Client: The target is the phosphocarrier protein HPr from Bacillota. Its site mixes greasy helical side chains with charged and polar groups, so how can a binder cover the former while satisfying the latter?

Target sequence: MKEMLVTIVNDTGLHARPAAQFVQRAQRFKADISVKKEEMCVNGKSMIGILTLGANKGSQIKIIANGEDEVEAAKQLAEFVNSGLEE

Starting minibinder, 92 residues: SELDLYDFLTPEGLKELIKEYAPNFYKQFMKIAGDEEGFDLFIELLNKEIKKHKDFFKSKKNRKKFIDKLDKGDFKKFSNMSLEDPVKFLIN

Structure prediction before any mutation:
Amino acid sequence: MKEMLVTIVNDTGLHARPAAQFVQRAQRFKADISVKKEEMCVNGKSMIGILTLGANKGSQIKIIANGEDEVEAAKQLAEFVNSGLEE
Amino acid sequence: SELDLYDFLTPEGLKELIKEYAPNFYKQFMKIAGDEEGFDLFIELLNKEIKKHKDFFKSKKNRKKFIDKLDKGDFKKFSNMSLEDPVKFLIN
Repeated sequence: MKEMLVTIVNDTGLHARPAAQFVQRAQRFKADISVKKEEMCVNGKSMIGILTLGANKGSQIKIIANGEDEVEAAKQLAEFVNSGLEE
Repeated sequence: SELDLYDFLTPEGLKELIKEYAPNFYKQFMKIAGDEEGFDLFIELLNKEIKKHKDFFKSKKNRKKFIDKLDKGDFKKFSNMSLEDPVKFLIN
């Protein structure tokens, strides 16, 4: 299991297109992906889950990857968040 | 006609089918998304997964089963699934 703590830096946060891009990237990995904000933990490969999380600019989230490619998954998803969730 | 195949296999058609025939799902989705763009993007992703199962959806009975399960199902359960999982779950 690999965990990465990151802060949302884009104005929109994990909503609309940024949320869709996160989900599409997460789906590329074999590892199970969870995203935690405060007490809420959602499936990172679920568009409904990511939207439910409601992570806004300035929110801290924990990316939790568990599986064959967990280290690469957590690293790449964290880097995508740090880039501002840009395509 | 009701639940037309060509509408089902396009994002625009699928969006209108869900709004009309799965209104409870649409209502719950809009509570979390807060805007139509999030729903549009979700529909595009869902439509890509549906197209992977095109032969299954050639049957009107199967299209009706899918939509009924989506609308009458446990939204919390679907909200925790990967996009692949809801399509696979609903067609099995």

Consultant: We can compare single swaps, each against the running best. All structures and binding outcomes here are computed, not measured.

Client: Binder E37 lies against target A16. What does E37H do?

Consultant: It is predicted to destabilize the complex greatly. No reliable pose emerges, so the cause is uncertain, though losing a negative charge near target R17 may matter.

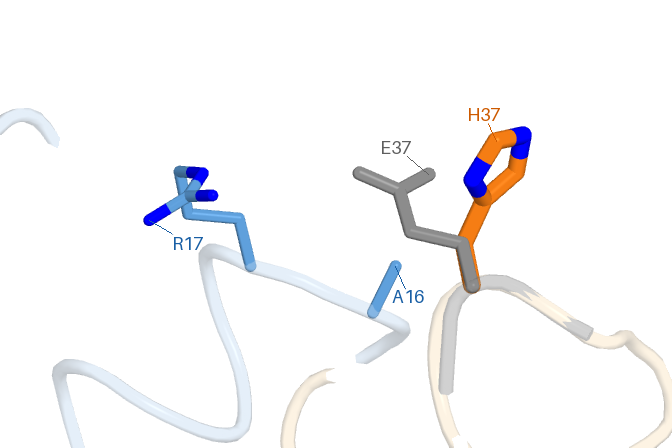
E37H overlaid on the earlier pose near target A16 and R17, with the old side chain gray, the new one orange and target residues blue. In every panel, a dashed line is a polar contact in that particular model; the text goes by what most predictions agree on, which may be fewer bonds.

Client: Binder L41 rests on target A16, R17 and A20. How about L41Y?

Consultant: Predicted stability is about the same. Tyrosine meets the same three residues, suggesting room for a ring but no reward for it. Leucine stays.

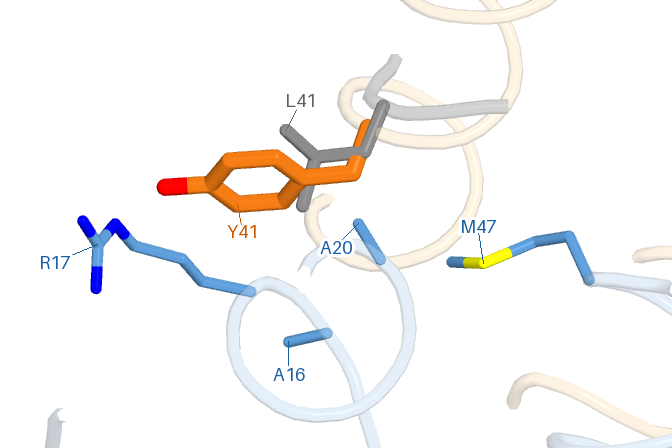
L41Y with target A16, R17, A20 and M47.

Client: And F29I, where the binder's ring covers target I48 and L51?

Consultant: That is predicted to destabilize the complex. Isoleucine keeps I48 but loses L51, probably for lack of reach, and a new contact between binder S82 and target K45 does not compensate.

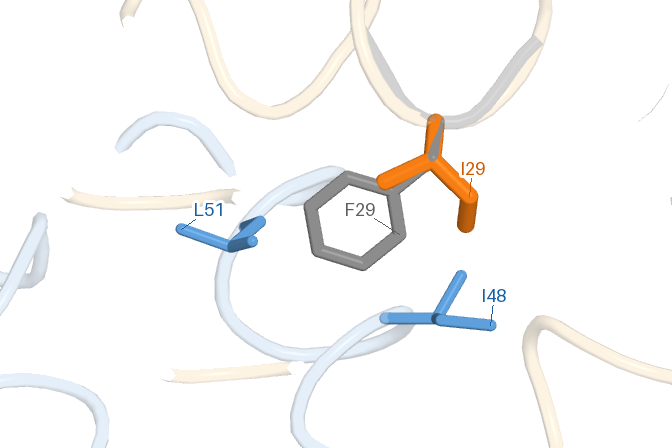
F29I with target I48 and L51.

Client: Binder L83 only grazes target Q27, K45 and M47. What of L83T?

Consultant: The prediction hardly moves. Threonine brushes only K45, which binder E84 now contacts too. The leucine seems to contribute little, but it stays.

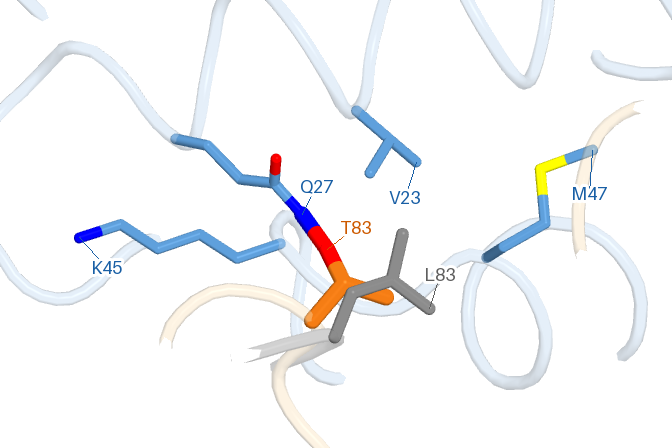
L83T with target V23, Q27, K45 and M47.

Client: Binder L45 leans on target Q24. What happens with L45K?

Consultant: A large destabilization is predicted, with no dependable pose. Lysine may be bringing a charge into a space better suited to hydrocarbon.

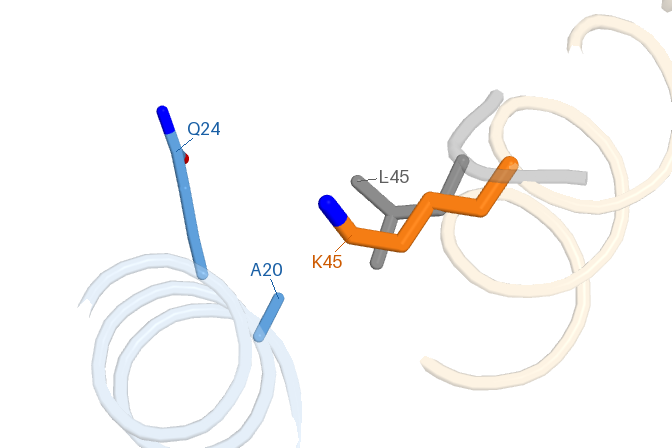
L45K with target A20 and Q24.

Client: Binder K48 just skims target Q24. What about K48I?

Consultant: Predicted stability is essentially unchanged. Isoleucine also skims Q24, so this position appears too peripheral for its chemistry to count. The swap is not kept.

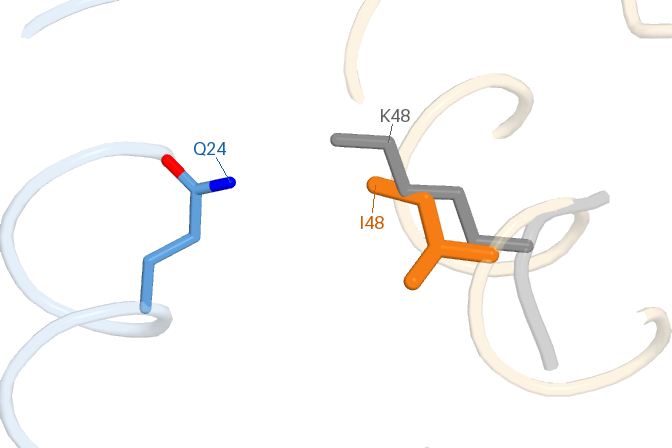
Binder K48I with target Q24.

Client: Back at binder E37, against target A16, how does E37Y fare?

Consultant: It is predicted to destabilize the complex severely, leaving no trustworthy pose. Histidine and tyrosine both replace a flexible acid with a ring, so either lost charge or awkward shape could be responsible.

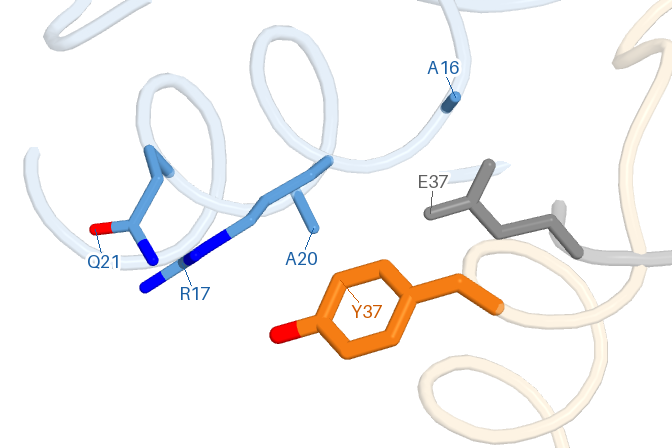
E37Y with target A16, R17, A20 and Q21.

Client: Binder E12 has no lasting contact with the target. What does E12K do?

Consultant: It is predicted to stabilize the complex, and this design becomes the running best. Lysine makes no steady contact either, although binder E84 now meets target Q27. The contacts offer no clear explanation; an effect on overall charge or the binder's fold is possible.

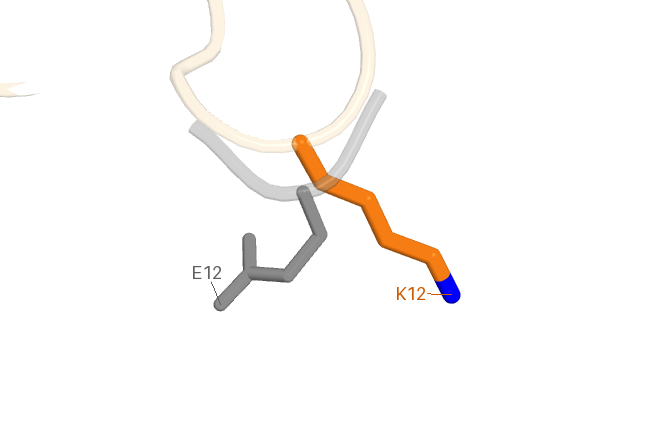
E12K, with no target residue near enough to draw.

Client: Binder F75 sits against target I48. And F75Y?

Consultant: The model predicts strong destabilization. Tyrosine still touches I48, but binder I32 loses that residue and binder E84 loses target Q27, while binder S79 and S82 gain target I48 and K45, respectively. The added hydroxyl may be hard to accommodate in this greasy cluster.

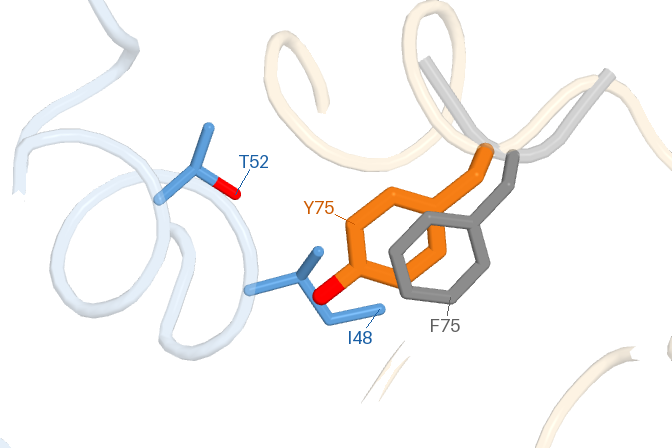
F75Y with target I48 and T52.

Client: Binder F42 covers target M47 and I48. What follows from F42Q?

Consultant: The complex is predicted to be far less stable, and no convincing pose is found. A polar amide is probably a poor substitute for a ring against two nonpolar side chains.

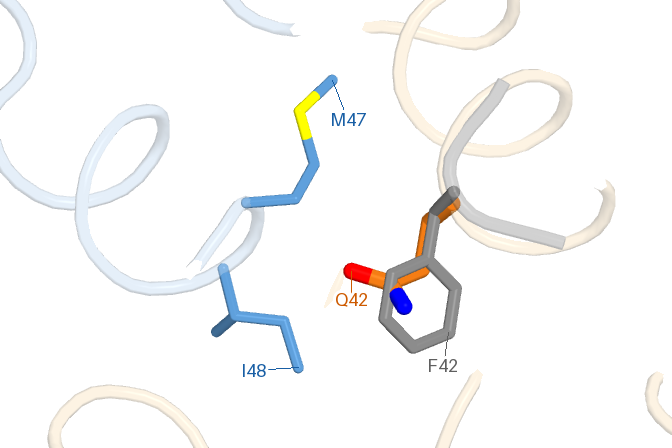
F42Q with target M47 and I48.

Client: Returning to binder F29, on target I48 and L51, what about F29L?

Consultant: This is predicted to destabilize the complex sharply. Leucine only brushes both residues. Among other shifts, binder E37 gains a salt bridge to target R17, yet that is not enough. Taken with isoleucine, it suggests that being hydrophobic is insufficient here without the ring's reach and flat face.

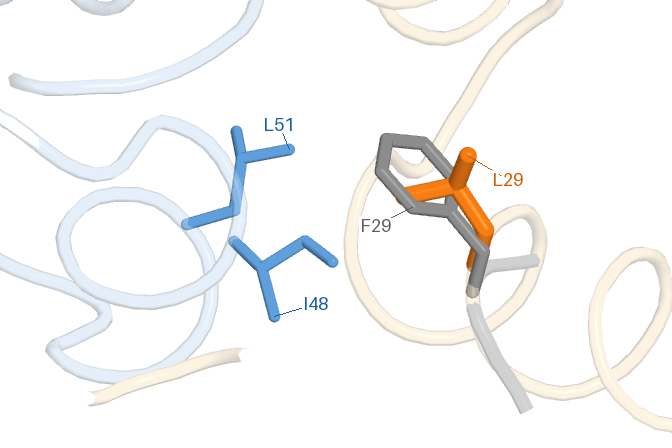
F29L with target I48 and L51.

Client: Binder P86, in a helix, makes no steady target contact. How does P86Q do?

Consultant: It is predicted to stabilize the complex greatly and joins E12K in the running best. Glutamine only lightly touches target S46 and I48, but its surroundings shift. Binder I32 trades target I48 for T52, binder L45 gains target V23, and binder S79 packs against I48. Binder F78's backbone hydrogen bond to S46 goes, as does binder E84's contact with target Q27. Replacing proline restores a backbone NH and may let the helix settle better.

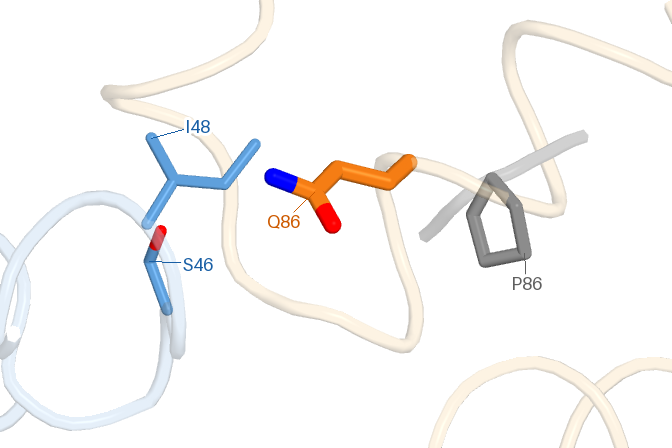
P86Q with target S46 and I48.

Client: Binder I32 now contacts target L51 and T52. What about I32Y?

Consultant: It is predicted to leave stability much as it was. Tyrosine just grazes T52, while binder A33 takes up L51, perhaps making up the difference. Isoleucine stays.

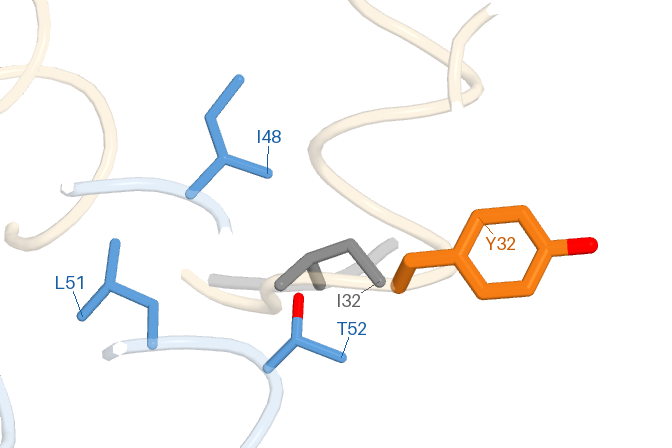
I32Y with target I48, L51 and T52.

Client: Binder S79 touches target I48 and has a backbone hydrogen bond to target S46. And S79A?

Consultant: No real change is predicted. Alanine preserves both interactions, so the hydroxyl looks dispensable, though serine is retained.

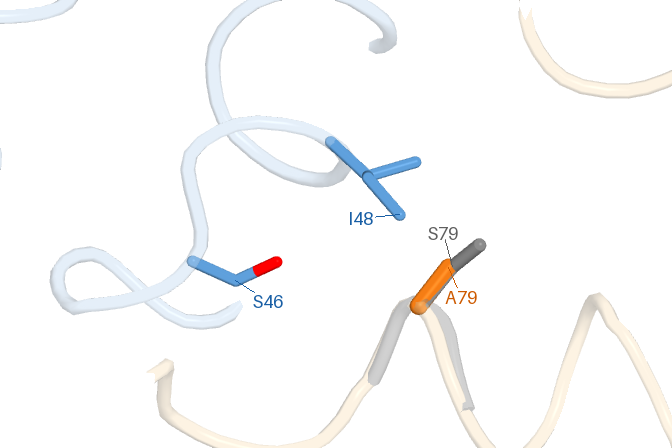
S79A with target S46 and I48.

Client: What does F42R do to the binder position covering target M47 and I48?

Consultant: It is predicted to destabilize the complex heavily. Arginine still reaches both, but binder L45 loses M47. As with glutamine, a polar group seems unwelcome on this patch, even when contact persists.

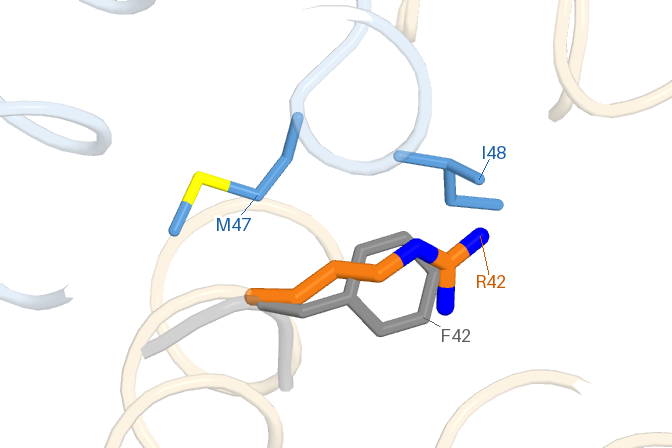
F42R with target M47 and I48.

Client: Binder S82, in a loop, rests on target K45. What of S82A?

Consultant: The prediction stays level. Alanine holds the same contact, which apparently needs no hydroxyl. The running best is unchanged.

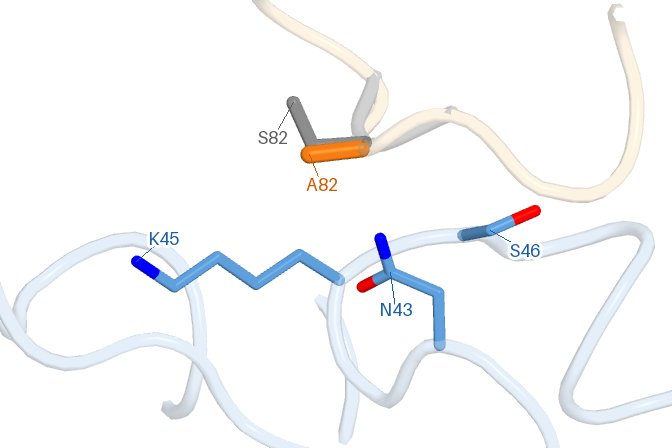
S82A with target N43, K45 and S46.

Client: Binder L45 now spans target A20, V23, Q24 and M47. How about L45V?

Consultant: A large destabilization of the complex is predicted. Valine retains only Q24 and M47, and binder L41 also loses A20. With the lysine result, this suggests a need for both nonpolar character and leucine's length.

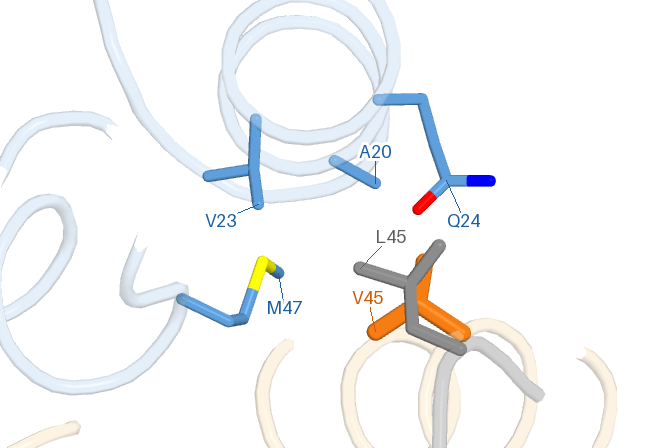
L45V with target A20, V23, Q24 and M47.

Client: Binder N80 makes a backbone hydrogen bond to target N43. What does N80K do?

Consultant: It is predicted to stabilize the complex and is carried forward. Lysine keeps that bond and adds one to the backbone of target C41, plausibly thanks to its longer reach. Binder S79 swaps its bond to target S46 for a backbone pairing with N43 and gains target T52. Binder I32 regains target I48, while binder L45 loses target A20 and V23, so the new bond may not be the whole reason.

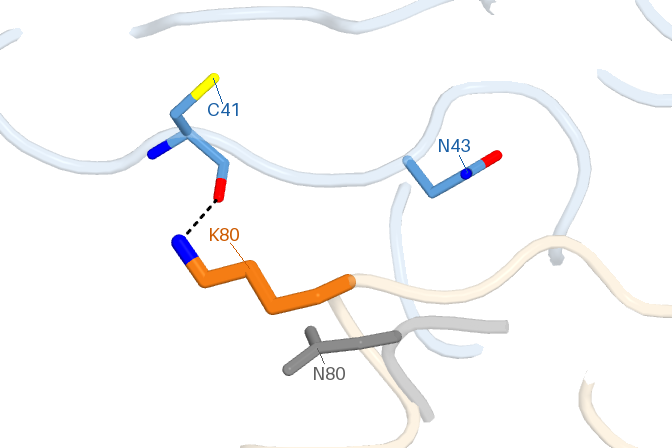
N80K with target C41 and N43.

Client: Which design is best overall?

Consultant: The one carrying E12K, P86Q and N80K. It is predicted to form a far more stable complex than the start, with a confidently modelled interface in which binder Q86 now hydrogen-bonds to target S46.

Final sequence: SELDLYDFLTPKGLKELIKEYAPNFYKQFMKIAGDEEGFDLFIELLNKEIKKHKDFFKSKKNRKKFIDKLDKGDFKKFSKMSLEDQVKFLIN

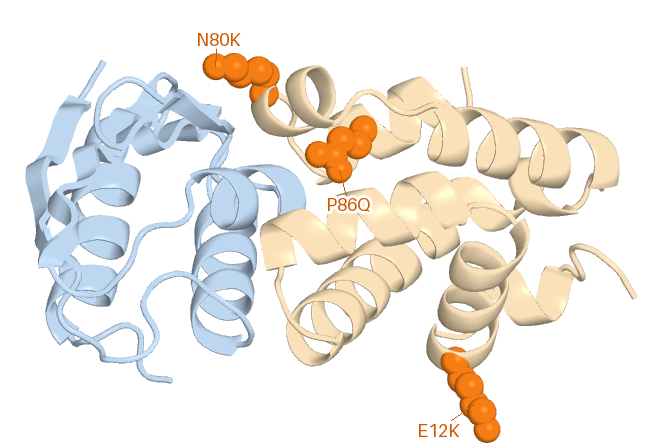
The final complex, with the target pale blue, the binder pale orange and the changed side chains as orange spheres.

Client: So what does this target want from a binder?

Consultant: The predictions favor a nonpolar cover over target M47, I48 and L51, with phenylalanine at binder positions 29, 42 and 75, supported by F25, I32 and F78. They favor leucine at binder 45 against target Q24 and M47, and glutamate at binder 37 beside target A16. Binder 41 takes leucine or tyrosine.

Along the polar edge, they favor hydrogen bonds to target C41, N43, K45 and S46, many involving backbone, with lysine at binder 80 and glutamine rather than proline at 86. Lysine is also preferred at binder 12, away from the interface. Binder positions 32, 48, 79, 82 and 83 tolerate the swaps tried.

They argue against smaller side chains at binder 29 and 45, polar or charged groups at 42 and 45, an added hydroxyl at 75, and histidine or tyrosine at 37.